# Tuning a nanobody against a Legionella protein

The target is the 16 kD immunogenic protein from Legionella, or possibly one domain of it.

Target sequence: MSKKSICLATLALIFTFGQPVFANSSETTQTKPCHCHEHKKILSQLNLTQEQKTKIKTIKIQAQKSIKENYRQLKAIKEQINALIANEKLDEAKLDSLINQRNKITGTMLKNRVMMKNQIYNQLTNEQKSQYKKNM

Starting nanobody, numbered sequentially along the chain: QVKLQQSGGGLVQPGGSLRLSCAASESDSFVNAMGWYRQAPGNQRELVATIDILDTIKYADSVKGRFTISRDNAKNTVYLQMNNLEPGDTAVYYCNLRALDLDYRPHDYWGQGTQVTVSS

Modelled complex:
């Protein structure tokens, strides 16, 4: 039985919204049903060399820039959709176009996330890769 | 995982100023937003100010014009400059980091809290 399955299902729902932090003011009490903490510690448990840490940091800096750009695009689309809601006559063709644009961005985010994780994986030694796979 | 270390706070007279800071440890996470919340005894924790990944800043209405949030990305540190403090600002102030893990899943991390007391 994989604890990761439960955490992945939860996280997939969160990113379909494209919401910045602030919309979610009440994640209050976290009686968590899953062990997401264990997943987040994978890299720290691998005894990475300083060279590996430096290369992984570079990969993460590039990913941070990508995440920021994707959020900018999603925010702009959300604002346009909100403007359509405020009209008494909803322009369905414009809405469909905005939905298509949003879907392309979310697909790009998935691809970039997978590529980033693969780039990190490829910095690992064979022993580290074996340990990493045990915690996927 | 991510640890938030707050500093600043204390006792100040009405009209005074304080500066809070909050440094995030390095981690495998990506910064999505940082901010400040406060909680007075018997009340719910309430938003004070946030700065998100796009550098968009939001303030609670009660602090606009008096408080300023800023961030130093190189140090992963967020600051709250509090001017013209009022007794109603008395609370424990908490730093918040919303970070994305390697799967881009958001997680909230909280600092230990810093008491701010405004009394004559």
């Amino acid at each position: 039985m994989s604890k990761k399955s439960i955490c992945l299902a939860t996280l997939a729902l969160i990113f379909t919204f494209g919401q910045p932090v602030f919309a979610n003011s009440s994640e209050t009490t976290q009686t968590k049903p899953c062990h997401c903490h264990e997943h987040k510690k994978i890299l720290s448990q691998l005894n990475l060399t300083q060279e590996q840490k430096t290369k992984i940091k570079t990969i993460k800096i590039q990913a941070q820039k990508s995440i920021k750009e994707n959020y900018r695009q999603l925010k702009a689309i959300k604002e346009q959709i909100n403007a359509l809601i405020a009209n008494e006559k909803l322009d369905e063709a414009k809405l469909d176009s905005l939905i298509n644009q949003r879907n392309k961005i979310t697909g790009t985010m998935l691809k970039n996330r997978v590529m980033m994780k693969n780039q990190i994986y490829n910095q690992l030694t064979n022993e580290q890769k074996s340990q990493y796979k045990k915690n996927m | 995982q991510v640890k938030l270390q707050q500093s600043g706070g204390g006792l100040v007279q009405p009209g005074g100023s304080l500066r809070l800071s909050c440094a995030a440890s390095e981690s495998d996470s990506f910064v999505n937003a940082m901010g400040w919340y406060r909680q007075a005894p018997g009340n719910q924790r309430e938003l004070v100010a946030t700065i998100d990944i796009l550098d968009t800043i939001k303030y609670a209405d009660s602090v606009k014009g008096r408080f300023t949030i800023s961030r130093d990305n190189a140090k992963n540190t967020v600051y709250l400059q509090m001017n013209n403090l009022e007794p109603g600002d008395t609370a424990v102030y908490y730093c918040n980091l919303r970070a994305l893990d390697l799967d881009y899943r958001p997680h909230d991390y909280w600092g230990q809290g810093t008491q701010v007391t405004v009394s004559s």

All structures here, and all verdicts on whether a change strengthens, weakens or maintains binding, come from calculation rather than measurement.

## CDR3 and CDR1 near the target's N-terminal stretch

The first step is P106->V in the binder's CDR3, where the proline rests against target F15. The replacement is predicted to be harmless but no improvement, so the starting design remains the current lead. The valine meets target T16, and the nanobody shifts, gaining some contacts and losing others in a trade that may simply balance out.

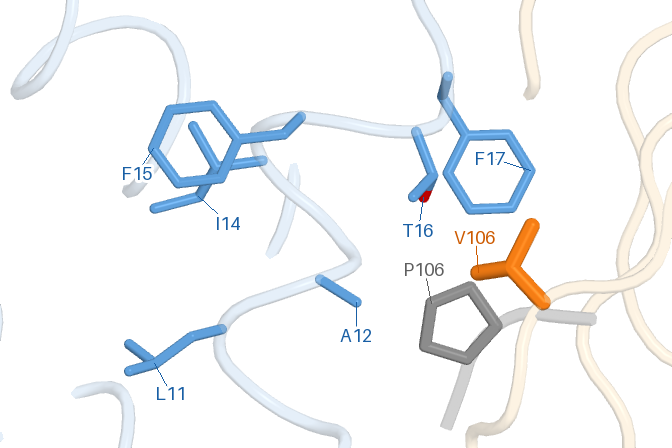
P106->V, with the old side chain in gray, the new one in orange and target residues, including F15, T16 and F17, in blue. These views use one predicted model apiece and draw its polar contacts as dashes; the discussion ignores those that don't recur across predictions.

Next comes N32->L in CDR1, at an asparagine that only grazes target Y71. The calculation favors it, and it becomes the current lead. The leucine lies against target I14 and Y71, and in the adjusted pose binder D52 also touches Y71 and hydrogen-bonds to it. A nonpolar side chain probably suits these aliphatic and aromatic neighbors better than an amide does.

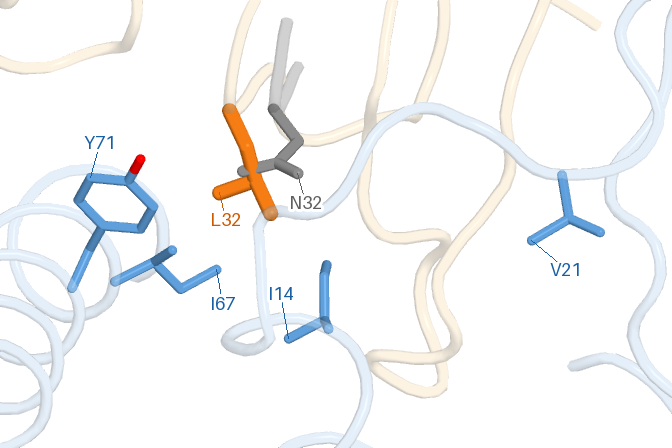
N32->L among target I14, V21, I67 and Y71.

Next door, V31->I enlarges a binder valine that makes only glancing contact with target Q64. Predicted affinity is lower, and the valine stays. The isoleucine engages Q64 no better, while binder F30 loses target A63 and binder R98 gains a hydrogen bond to the backbone of target T16. These small changes do not clearly explain the drop.

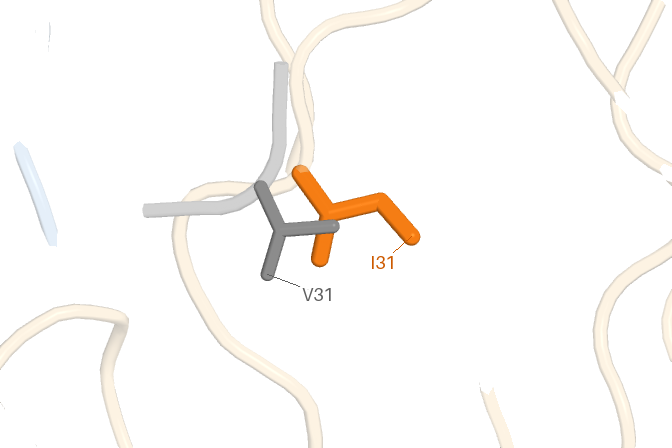
V31->I, with no target residue near enough to be drawn.

Back in CDR3, P106->L replaces the proline, which in the current lead sits against target I14. This is predicted to be advantageous and is carried forward alongside L32. The leucine contacts target L13, and binder R105 settles against target T10. Since valine made no difference here, albeit in the starting design, a longer side chain may be what reaches this hydrophobic stretch effectively.

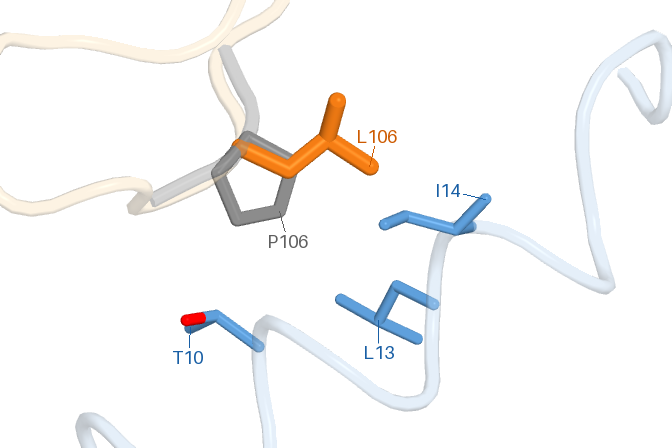
P106->L beside target T10, L13 and I14.

The following step, D101->Y, alters a CDR3 aspartate with no consistent partner on the target. It is predicted to be severely damaging and is dropped. The calculation cannot place this variant reliably, so there are no new contacts to interpret. The aspartate may help shape the loop, or the ring may not fit, but both are guesses.

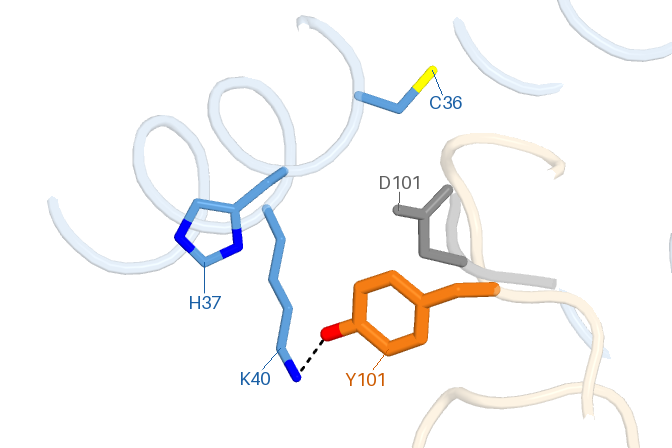
D101->Y near target C36, H37 and K40.

## CDR2 and the helix around target Y71

D52->W replaces a CDR2 aspartate that touches target F17 and Y71, hydrogen-bonds to Y71 and forms a salt bridge with target K75. The calculation strongly disfavors it, and D52 is retained. The tryptophan keeps only the packing against Y71, and binder T56 loses its hydrogen bond to K75. Contacts also come and go farther away, including a new salt bridge from binder E26 to target K57. The likely problem is that a bulky, neutral ring cannot do the work of a small carboxylate that pairs with both a tyrosine and a lysine.

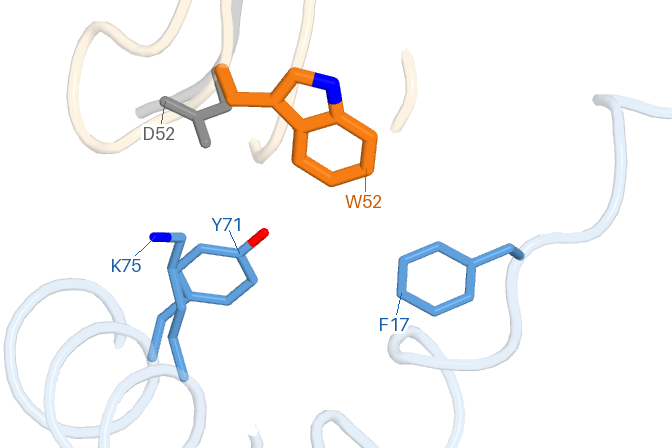
D52->W with target F17, Y71 and K75.

In the same loop, L54->F changes a leucine nestled against target K68, Y71 and R72. Predicted affinity is much lower, so the current lead keeps its leucine. The phenylalanine touches the same residues, but the hydrogen bond from binder D52 to target Y71 disappears. Perhaps the larger, rigid ring disturbs the geometry around Y71, though that lost bond may not account for so large a penalty.

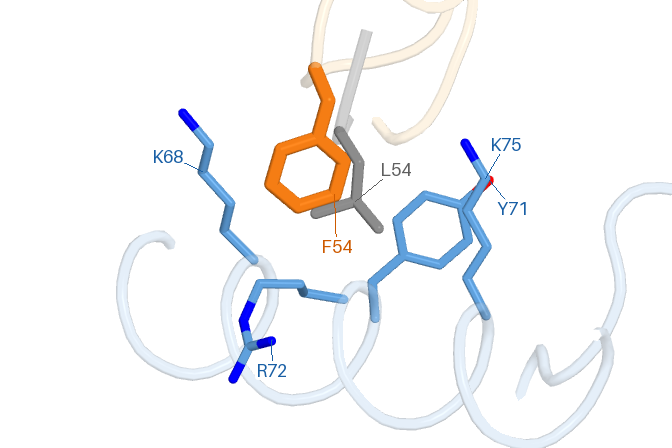
L54->F against target K68, Y71, R72 and K75.

## Along CDR3

L106->Y puts an aromatic residue in place of the binder leucine that contacts target L13. It is predicted to be tolerated, without gain, and L106 stays. The pose moves, the tyrosine lies against target I14 and F22, and binder Y37 and R105 lose target P20 and T10, respectively. This greasy region seems able to accommodate either large side chain, using different partners for each.

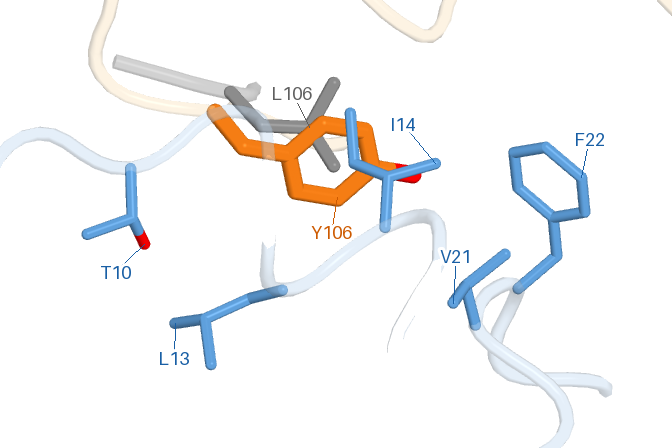
L106->Y with target T10, L13, I14, V21 and F22.

With L100->F, the step changes a binder leucine that leans on target I67. The calculation has no clear preference, leaving the current lead unchanged. The phenylalanine keeps I67 and reaches target M109, but binder Y104 gives up M109 and binder R105 leaves target T10. The ring appears to take over a neighbor's contact more than add to the interface.

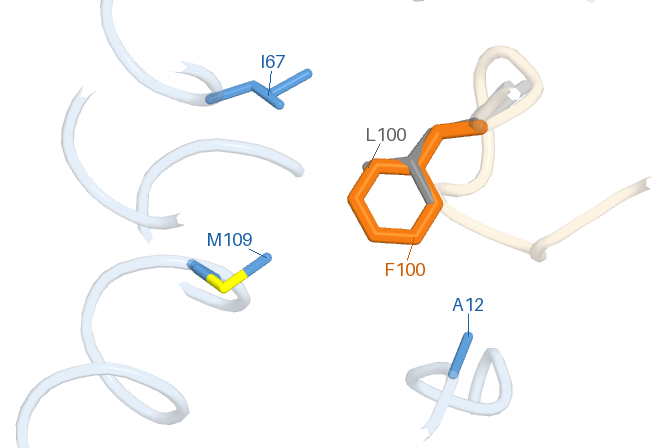
L100->F near target A12, I67 and M109.

H107->Q concerns a binder histidine that has no lasting contact with the target. Predicted affinity is about the same, and the histidine is kept. The glutamine finds no steady partner either, which suggests that neither side chain contributes much directly.

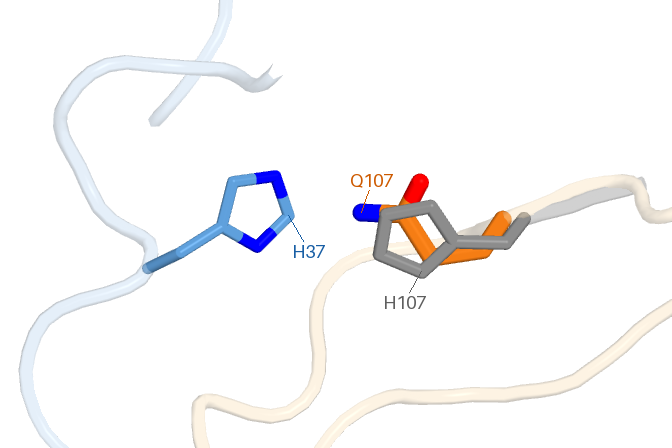
H107->Q with target H37.

## CDR1 and CDR3 around target K60 to I67

In CDR1, D28->S removes a carboxylate from a residue that rests on target K40 and forms a salt bridge with target K60. The replacement is predicted to be harmless, though it is not adopted. The serine still touches K40 but lacks the salt bridge, and binder W110 picks up target F22. The charge pair may be worth little, as is common when water competes for it, or the new contact may compensate.

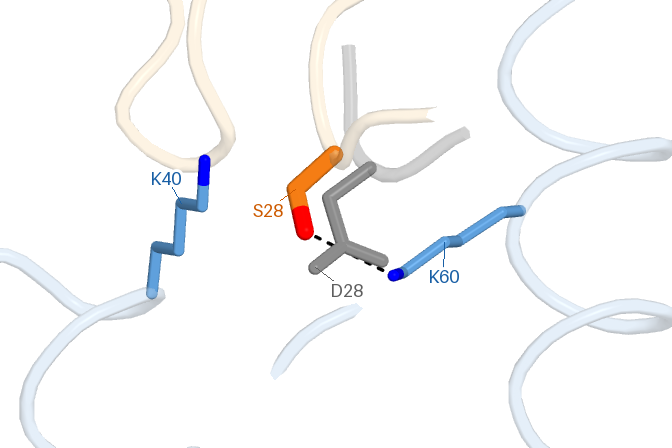
D28->S beside target K40 and K60.

V31->I is then tried again, now in the design carrying L106, where the binder valine makes a backbone hydrogen bond to target Q64. This time it is predicted to be tolerated, but offers no advantage and is left out. The isoleucine preserves the bond, as one might expect of a main-chain interaction, while binder L106 gains target I14 and binder R105 loses target T10. The cost of the extra methyl group seems to depend on the surrounding design, and it helps in neither setting.

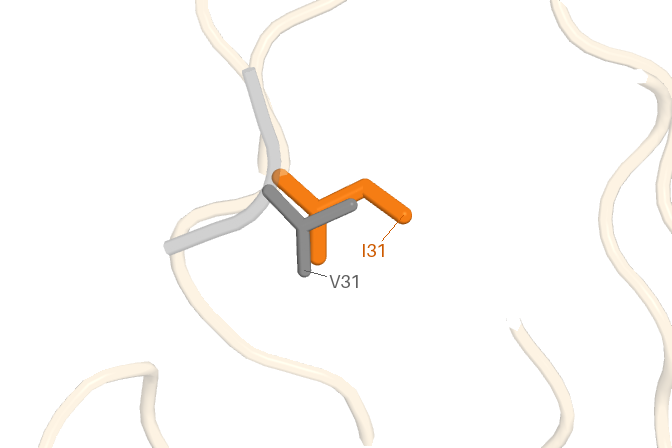
V31->I in close-up, without any target residue within drawing range.

In CDR3, Y104->R replaces a tyrosine lying against target I67, M109 and R113. This is predicted to be very harmful, and the tyrosine remains. The arginine retains I67 and R113 but not M109, the nanobody shifts, and binder F30 comes away from target K60, A63 and M116. A positive charge probably fits poorly in a partly hydrophobic site beside another arginine, and the disturbance appears to spread to CDR1.

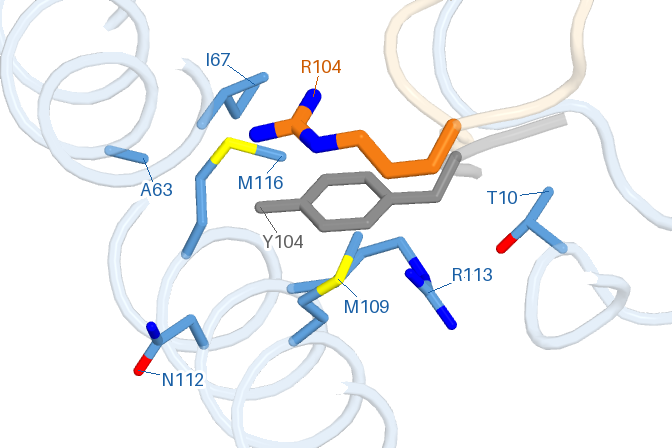
Y104->R among target residues including I67, M109, R113 and M116.

D28->T returns to the binder aspartate that touches target K40 and pairs with target K60. The calculation neither favors nor disfavors it, so the current lead stands. Like serine, threonine holds on to K40 without the salt bridge. Binder R98 and W110 gain target P20 and F22, respectively, while binder R105 loses target T10. Again the negative charge looks dispensable.

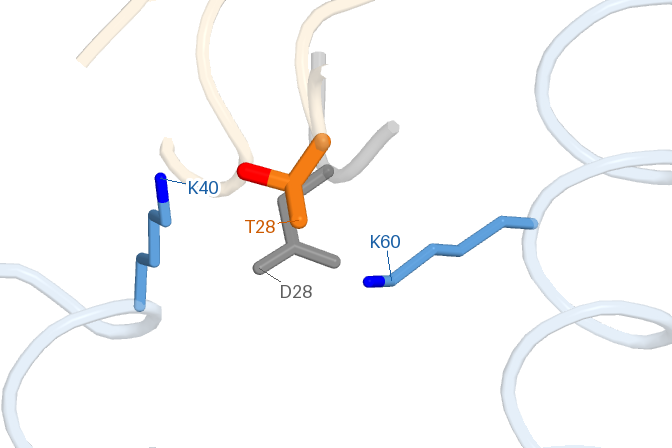
D28->T with target K40 and K60.

D28->E lengthens that same aspartate, next to target K40 and K60, by a methylene group. Predicted affinity is essentially unchanged, and D28 is kept. The glutamate maintains both the K40 contact and the K60 salt bridge, so the site apparently has room for either length.

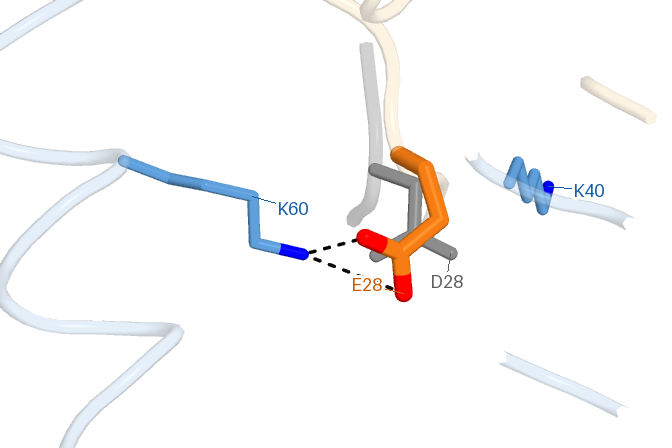
D28->E next to target K40 and K60.

## The interface as a whole

The best design carries N32->L and P106->L. Its predicted affinity is much higher than that of the starting nanobody, although confidence in the modelled interface is only moderate.

Final sequence: QVKLQQSGGGLVQPGGSLRLSCAASESDSFVLAMGWYRQAPGNQRELVATIDILDTIKYADSVKGRFTISRDNAKNTVYLQMNNLEPGDTAVYYCNLRALDLDYRLHDYWGQGTQVTVSS

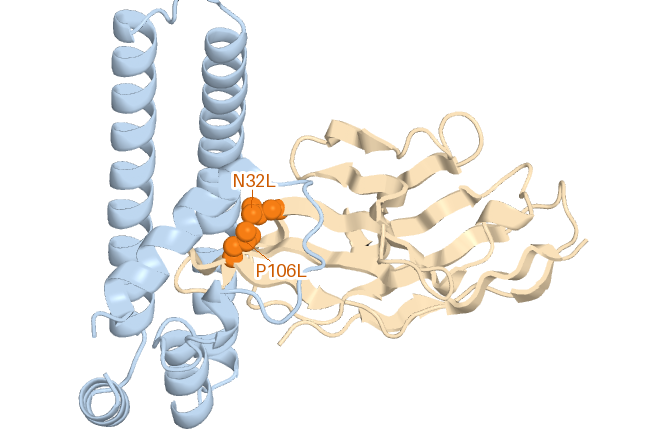
The whole final complex, with the target in pale blue, the binder in pale orange and the side chains from N32->L and P106->L as orange spheres.

The predictions favor a binder that brings sizeable nonpolar side chains to the target's hydrophobic N-terminal stretch and to its Y71. That means leucine at binder position 32, and leucine or tyrosine at 106. In CDR2 they favor aspartate at 52, bonded to target Y71 and K75, with leucine at 54 beside it. Against target I67, M109 and R113 they prefer tyrosine to arginine at binder position 104. Binder F30 and L102 also pack broadly in the model, and binder D103 pairs with target K117, but these positions were never varied.

There is more freedom at binder position 28, which accepts aspartate, glutamate, serine or threonine, at 100, which accepts leucine or phenylalanine, and at 107, which accepts histidine or glutamine. Valine is the safer choice at 31. The predictions argue against bulky aromatic rings at 52 and 54, a positive charge at 104, and tyrosine at 101, where the aspartate is worth keeping even though it has no steady contact with the target.